User: The target is a PepSY domain-containing protein from Alphaproteobacteria, possibly just one domain: MSTAVFGLFSSFGGLVANAQTSDVEDVKNLLAAQVRDQGHTCDEPQSATKEENLSKPDEEVWDLECEDATYRVKLVPDMAAEIEKIE
The starting binder is a nanobody: QVQLQESGGGLVQAGGSLRLTCALSERSPSIVALGWFRQPPGKEREFVASLIPILRSTHYTDSVKGRFTISRDNAENTLYLQMNSLKTEDTAVYYCAAALVLTISDSELFDYWGQGTQVTVSS

Predicted starting complex, target first:
């Protein structure tokens, strides 16, 4: 049941690929827009990763890799996202 | 312009449940965050819960964790707040709001607001 169901979901590559592509592109584009809106460059966003180890229940951390640098985007309560360039 | 309208408020006994609904007038790809805020009697408006759909993340103020659930129905373009185990301190006017930028709870970054719906929890 578990493996077969997961495997069947994988064999629907077109649907899974579309969902994965949409999710990855949407997150990447959202973070890049935020980084640029807050005054950073972010040349050609390449990937976005949630940093589970750095995230807390009230602080969500994402790393956005751009061609020029990596930007750490921290979502914190009651303020704008904190952005750190970590090249 | 997106317009927000809350419904579902009312009078409820402590320990009870209530489900708030926020209808959005249109689907807008520019909306980044959706949230619920409340203003208790004689107090400033405070954050309750938020949802960032693209990141699949939800956040709650400490006093409602485990009791309130924020969710969204894309098909009906509707935001919900399920409120369980209600307490008298939950009495407030509840507002839904939308932001065009990433924010968890900064009310100054939410550009669109509903009119509010009253929730009164009696002991």
């Amino acid at each position: 049941m578990s493996t077969a169901v997961f495997g069947l979901f994988s064999s629907f590559g077109g649907l899974v690929a579309n969902a994965q592509t949409s999710d990855v592109e949407d997150v990447k584009n959202l973070l890049a827009a935020q980084v640029r809106d807050q005054g950073h460059t972010c040349d050609e966003p390449q990937s976005a990763t949630k940093e589970e180890n750095l995230s807390k229940p009230d602080e969500e951390v994402w790393d956005l890799e751009c061609e020029d640098a990596t930007y750490r985007v921290k979502l914190v309560p009651d303020m704008a996202a904190e952005i750190e360039k970590i090249e | 312009q997106v317009q927000l309208q809350e419904s579902g408020g009312g009078l409820v006994q402590a320990g009870g449940s209530l489900r708030l609904t926020c209808a959005l007038s249109e689907r807008s790809p520019s909306i980044v965050a959706l949230g619920w805020f409340r203003q208790p009697p004689g107090k400033e408006r405070e954050f309750v819960a938020s949802l960032i759909p693209i990141l699949r993340s939800t956040h709650y103020t400490d006093s409602v964790k485990g009791r309130f659930t924020i969710s969204r129905d894309n098909a009906e373009n509707t935001l919900y707040l399920q409120m369980n185990s209600l307490k008298t301190e939950d009495t407030a006017v509840y507002y839904c709001a939308a932001a065009l930028v990433l924010t968890i709870s900064d009310s100054e970054l939410f550009d669109y607001w509903g009119q509010g719906t009253q929730v009164t929890v009696s002991s």
How does it sit?

Advisor: All structures and binding changes here are computed, not measured. Numbering runs sequentially along each chain, without an antibody scheme.

The binder's Val32 in CDR1 and Ile54 and Leu55 in CDR2 cover a target helix around Leu30. Nearby, binder Arg56 forms a salt bridge with target Asp23, while binder Ser57 and His59 hydrogen-bond to target Glu60. CDR3 stretches from the target's helical Gln34, across Leu75 on a strand, to the loop running from Val76 to Ala80. This design is our first reference, and any candidate that beats the reference replaces it.

User: Do the swaps p.Ile52Pro, p.Leu55Arg and p.Asp106Pro reduce the binder's affinity?

Advisor: Yes, predicted affinity falls sharply, and the candidate cannot be placed reliably. Binder Leu55 normally nestles against target Val27, Leu30 and Trp62, an oily patch ill suited to arginine's charge. The prolines could also distort CDR2 and CDR3, so no single swap takes the blame.

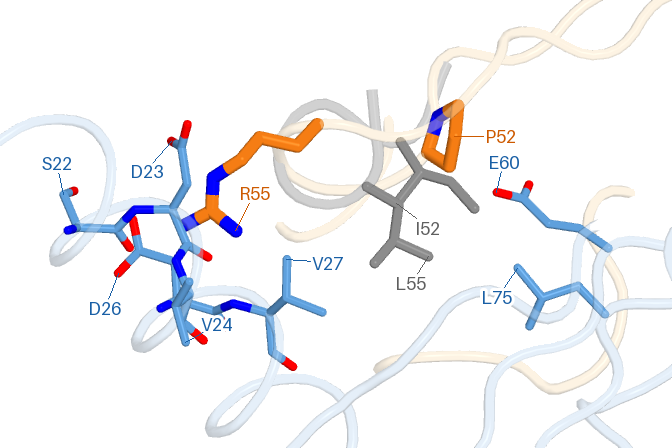
The p.Leu55Arg and p.Ile52Pro swaps overlaid on the reference pose near target Asp26, Val27 and Glu60, with old side chains gray, new ones orange and target residues blue. In every panel, a dashed line is a polar contact in that particular model; the text goes by what most predictions agree on, which may be fewer bonds.

User: With p.Leu102Gly, does the binder hold on any differently?

Advisor: Yes, it is predicted to lose much of its hold, with no dependable pose. Leu102 in CDR3 lies against target Leu30, Gln34 and Leu75, and its backbone hydrogen-bonds to Gln34. Glycine probably leaves a cavity between helix and strand and loosens the loop.

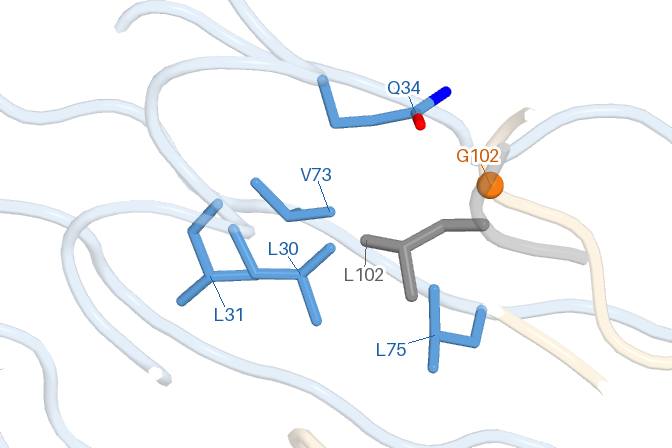
The p.Leu102Gly swap on the reference pose, beside target Leu30, Gln34 and Leu75.

User: Compared with the reference, do p.Val32Trp, p.Ile54Tyr and p.Ser105Tyr improve binding?

Advisor: No, predicted binding declines, and the binder sits differently. Its position 32 leaves target Leu30 for Asp58, Glu59, Glu60 and Leu75, while position 54 leaves the helix for Pro77. Position 105 trades target Asp78 for Asp23 and Asp26. The aromatic rings may be too bulky for the original fit.

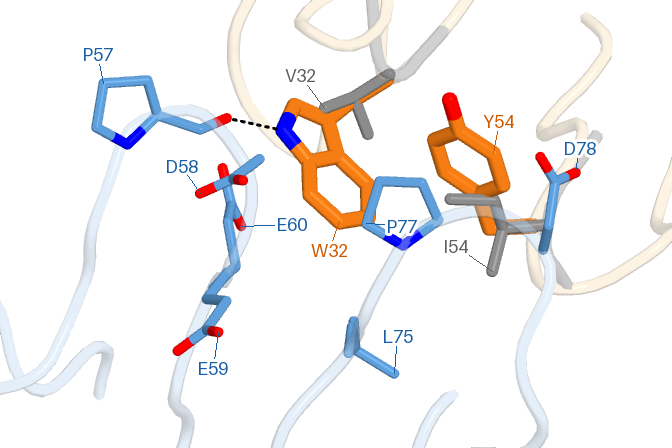
The p.Ile54Tyr and p.Val32Trp swaps near target Glu60, Leu75 and Pro77, with the old binder laid onto the new pose.

User: Do p.Ile54Asn, p.Leu102Thr and p.Ser105Asn lower affinity?

Advisor: Yes, the predicted drop is large, and no trustworthy pose emerges. Binder Ile54 and Leu102 both cover target Leu30 in the reference, and polar replacements probably suit that surface poorly. The swap at Ser105, which bonds to target Asp78's backbone, may also contribute.

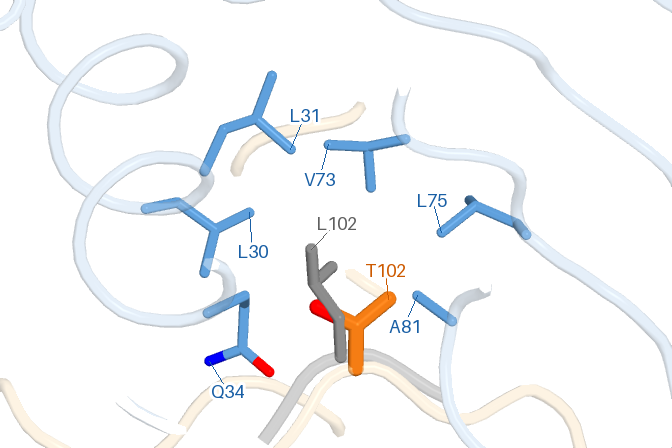
The p.Leu102Thr swap among target Leu30, Gln34 and Leu75.

User: Does a candidate with p.Ile54Gln, p.Ser57Pro and p.Leu109Ala grip any differently?

Advisor: Yes, its modelled grip is far weaker and its position uncertain. Glutamine brings a polar group to the target helix, proline lacks the hydroxyl Ser57 offers target Glu60, and alanine has less reach toward target Ala80. Any of these could matter.

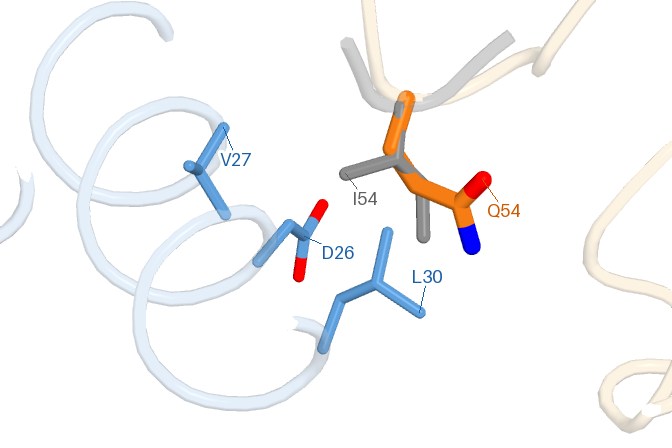
The p.Ile54Gln swap on the reference pose, facing target Asp26, Val27 and Leu30.

User: Is binding better with p.Ile54Val, p.Leu55Val and p.Asp106Thr?

Advisor: No, it is predicted to be much worse, with no convincing pose. The valines stay hydrophobic but may be too short to cover target Val27 and Leu30. The threonine's effect beside target Asp78 cannot be separated from theirs.

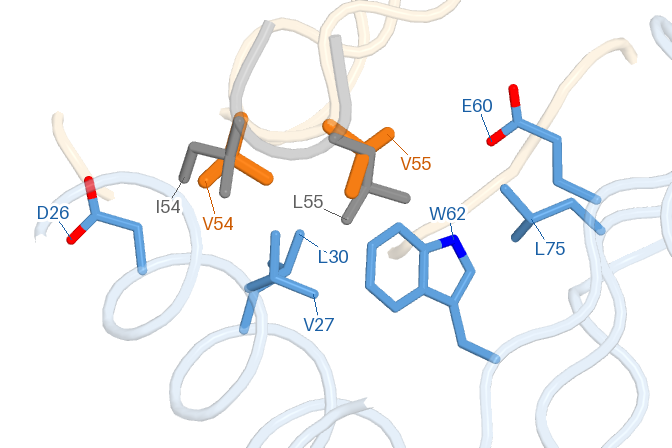
The p.Leu55Val and p.Ile54Val swaps near target Val27, Leu30 and Trp62.

User: Does p.Asp106Ala reduce affinity?

Advisor: No, it raises predicted affinity. Binder Asp106 in CDR3 rests on target Asp78 and Met79, bringing negative charges close together. Alanine keeps those contacts without the charge, which probably relieves repulsion. This candidate becomes the reference.

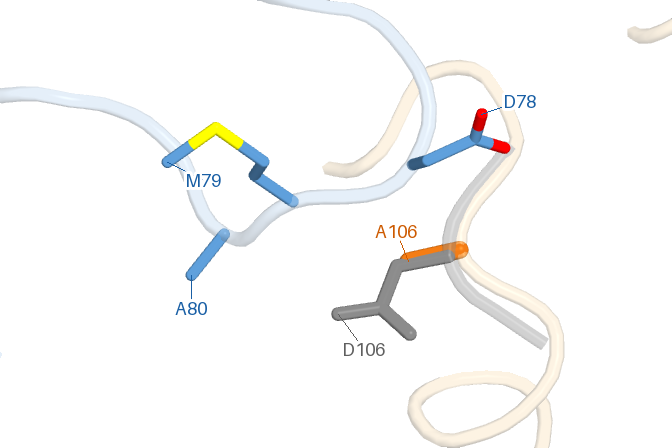
The p.Asp106Ala swap beside target Asp78, Met79 and Ala80.

User: If we now make p.Ile54Thr, does the hold change?

Advisor: Yes, the predicted hold weakens greatly, and the pose becomes unreliable. Binder Ile54 lies along target Asp26, Val27 and Leu30. Threonine is similarly branched but smaller and polar, so this lone swap suggests that the helix needs isoleucine's hydrophobic bulk.

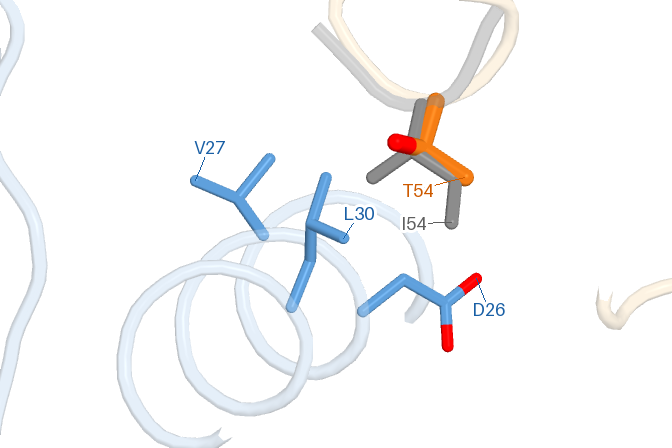
The p.Ile54Thr swap on the reference pose, against target Asp26, Val27 and Leu30.

User: Do p.Ile54His, p.Ala106Asp and p.Phe110Tyr improve on the reference?

Advisor: No, computed binding declines steeply, without a credible pose. Histidine puts a polar ring where isoleucine meets the target helix, and aspartate restores the charge near target Asp78. Both are plausible causes, while binder Phe110 has no lasting target contact to lose.

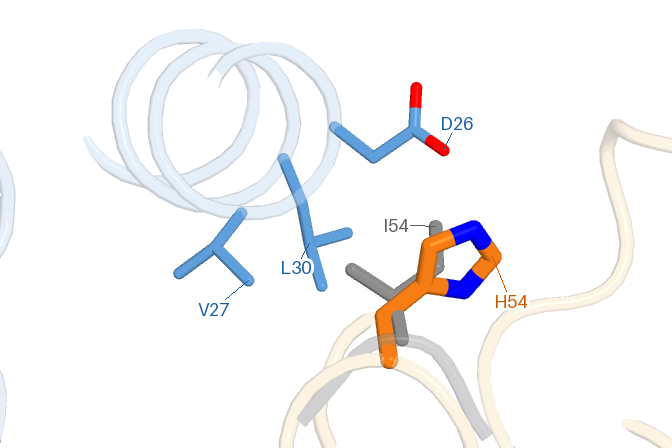
The p.Ile54His swap near target Asp26, Val27 and Leu30.

User: Do p.Ile52Trp, p.Ile54Val and p.Leu55Phe cost affinity?

Advisor: Yes, a great deal in the prediction, which finds no settled placement. Binder Ile52 only grazes target Leu75, and Leu55 fits against Val27, Leu30 and Trp62. Enlarging both while shortening Ile54 probably spoils CDR2's shape, although all three stay hydrophobic.

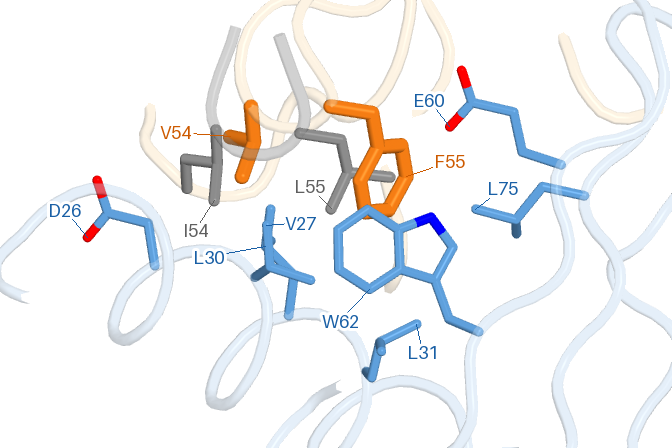
The p.Leu55Phe and p.Ile54Val swaps around target Val27, Leu30 and Trp62.

User: With p.Leu55Phe, p.Leu102Lys and p.Leu109Ile, does the binder hold differently?

Advisor: Yes, it is expected to hold far less well, and its pose is unresolved. Lysine brings charge to where leucine meets target Gln34 and Leu75. Phenylalanine might crowd target Trp62, and isoleucine reshapes the contact with Ala80, but their separate effects are unknown.

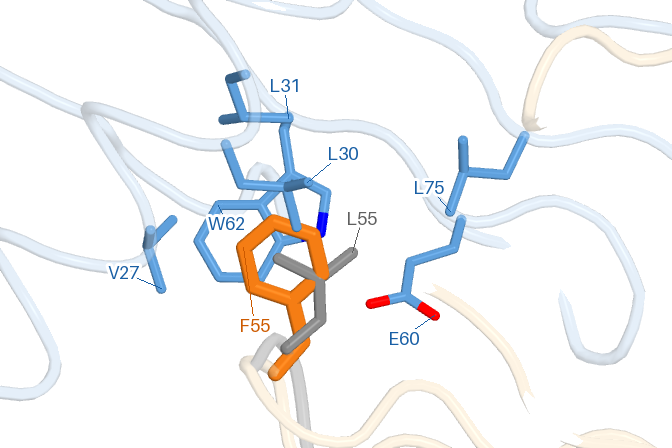
The p.Leu55Phe swap on the reference pose, near target Val27, Leu30 and Trp62.

User: Does binding improve with p.Leu102Ile, p.Ile104Thr and p.Ser105His?

Advisor: No, predicted binding declines. Binder Ile102 preserves leucine's contacts and also touches target Leu30. Thr104 stays on target Leu75 but trades packing against Val76 for a bond to its backbone. His105 rests on target Pro77, giving up serine's hydrogen bonds to Asp78. Binder His59 also shifts, losing its bond to target Glu60 and gaining one to Pro57's backbone. The lost bonds may outweigh the new ones.

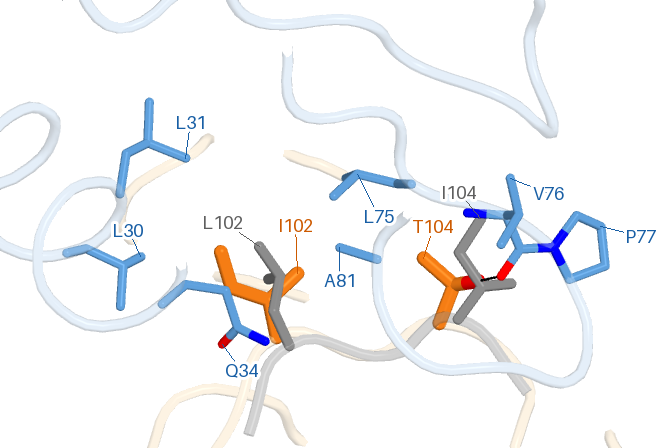
The p.Leu102Ile and p.Ile104Thr swaps near target Gln34, Leu75 and Val76.

User: Does p.Asp111Val reduce affinity?

Advisor: No, predicted affinity stays about level. Neither side chain at this CDR3 position keeps contact with the target. Binder His59 gains a bond to target Pro57's backbone, without clear benefit, so the reference stands.

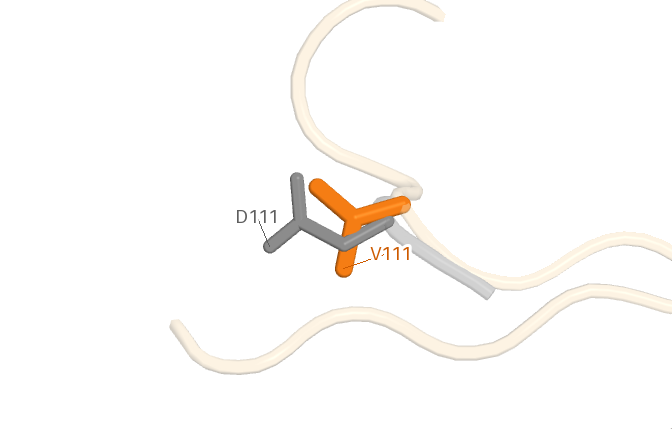
The p.Asp111Val swap, with no target residue near enough to draw.

User: Do p.Ala33Thr, p.Arg56Gly and p.Val101Thr change the hold?

Advisor: Yes, the binder is predicted to hold on better. Val101 in CDR3 only brushes target Gln34, whereas threonine hydrogen-bonds to it. Glycine gives up the salt bridge with target Asp23, and binder position 33 stays off the interface. The new bond is a plausible contributor, though no swap is isolated. All three carry forward into the new reference.

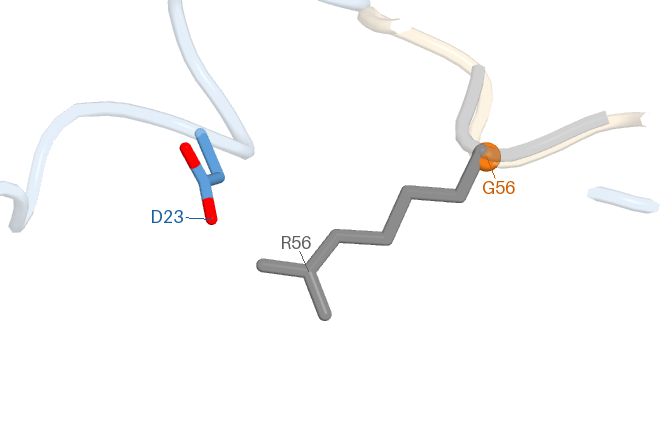
The p.Arg56Gly swap beside target Asp23.

User: Against that reference, do p.Ser28Asp, p.Phe110Tyr and p.Asp111Val improve binding?

Advisor: Yes, predicted binding improves. None of these CDR1 and CDR3 positions consistently touches the target, before or after, so contacts do not explain the gain. The candidate becomes the reference, with all three swaps.

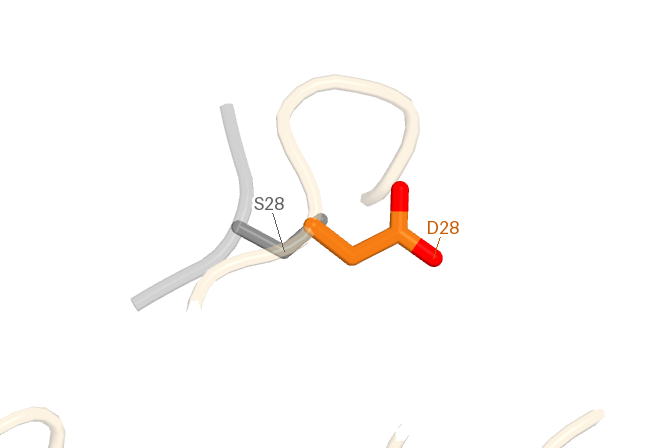
The p.Ser28Asp swap, with no target residue in drawing range.

User: Do p.Gly56Arg, p.Thr101Val and p.Ala106Asp lower affinity?

Advisor: Yes, predicted affinity drops heavily. Arginine regains the salt bridge with target Asp23, but valine loses the hydrogen bond to Gln34, and aspartate returns against Asp78 and Met79. Binder His59 also loses its bond to target Pro57's backbone. The salt bridge apparently cannot compensate.

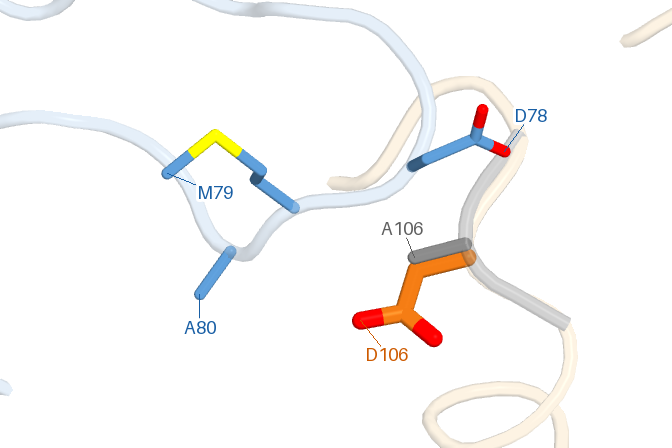
The p.Ala106Asp swap next to target Asp78, Met79 and Ala80.

User: With p.Leu102Met, does the binder hold on any differently?

Advisor: Not really; the predicted hold is much the same. Methionine keeps the contacts with target Leu30, Gln34 and Leu75, including the backbone hydrogen bond, and also reaches Leu31. It seems to fill the space about as well as leucine, so the reference is unchanged.

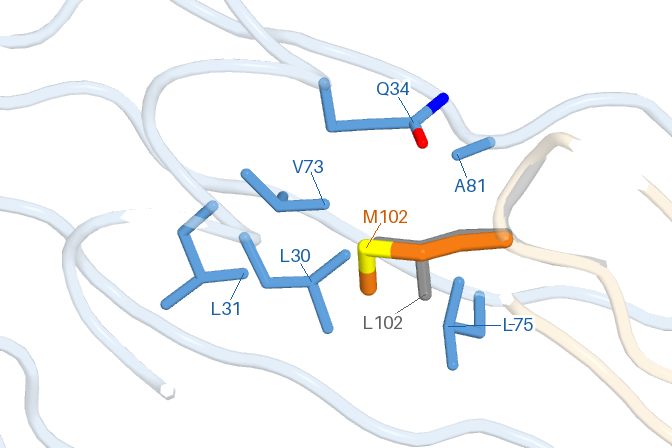
The p.Leu102Met swap among target Leu30, Leu31, Gln34 and Leu75.

User: Which design is best overall?

Advisor: The one carrying p.Ser28Asp, p.Ala33Thr, p.Arg56Gly, p.Val101Thr, p.Asp106Ala, p.Phe110Tyr and p.Asp111Val. It is predicted to bind far better than the start, with a confidently modelled interface.
Its sequence is: QVQLQESGGGLVQAGGSLRLTCALSERDPSIVTLGWFRQPPGKEREFVASLIPILGSTHYTDSVKGRFTISRDNAENTLYLQMNSLKTEDTAVYYCAAALTLTISASELYVYWGQGTQVTVSS

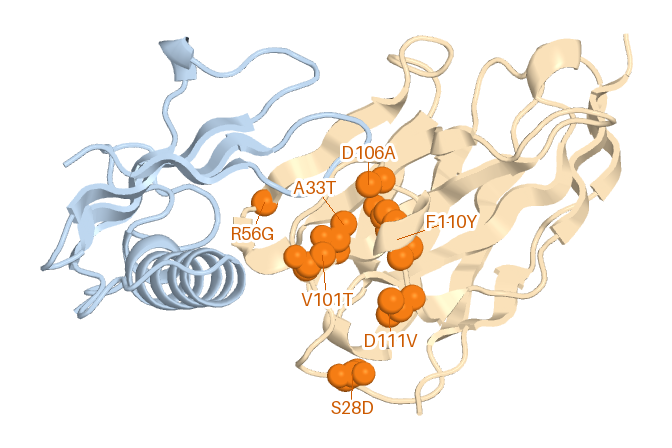
The whole final complex, with the target pale blue, the binder pale orange and side chains that differ from the start as orange spheres.

User: What does this target want from a binder?

Advisor: The predictions favor well-fitted hydrophobic side chains over the target's Val27, Leu30, Trp62 and Leu75. The clearest evidence is for isoleucine at binder position 54 and leucine or methionine at 102. Binder Val32, Leu55, Ile104 and Leu109 complete the packing, though they are only tested in combinations.

Around that core, the favored design offers hydrogen bonds from binder Ser57 and His59 to target Glu60, from Thr101 to Gln34, and from Ser105 to Asp78. Small, uncharged alanine suits binder position 106, and the salt bridge from 56 appears dispensable.

The predictions argue against negative charge beside target Asp78, against shrinking positions 54 and 102 or making them polar, and against crowding the interface with several aromatic rings at once.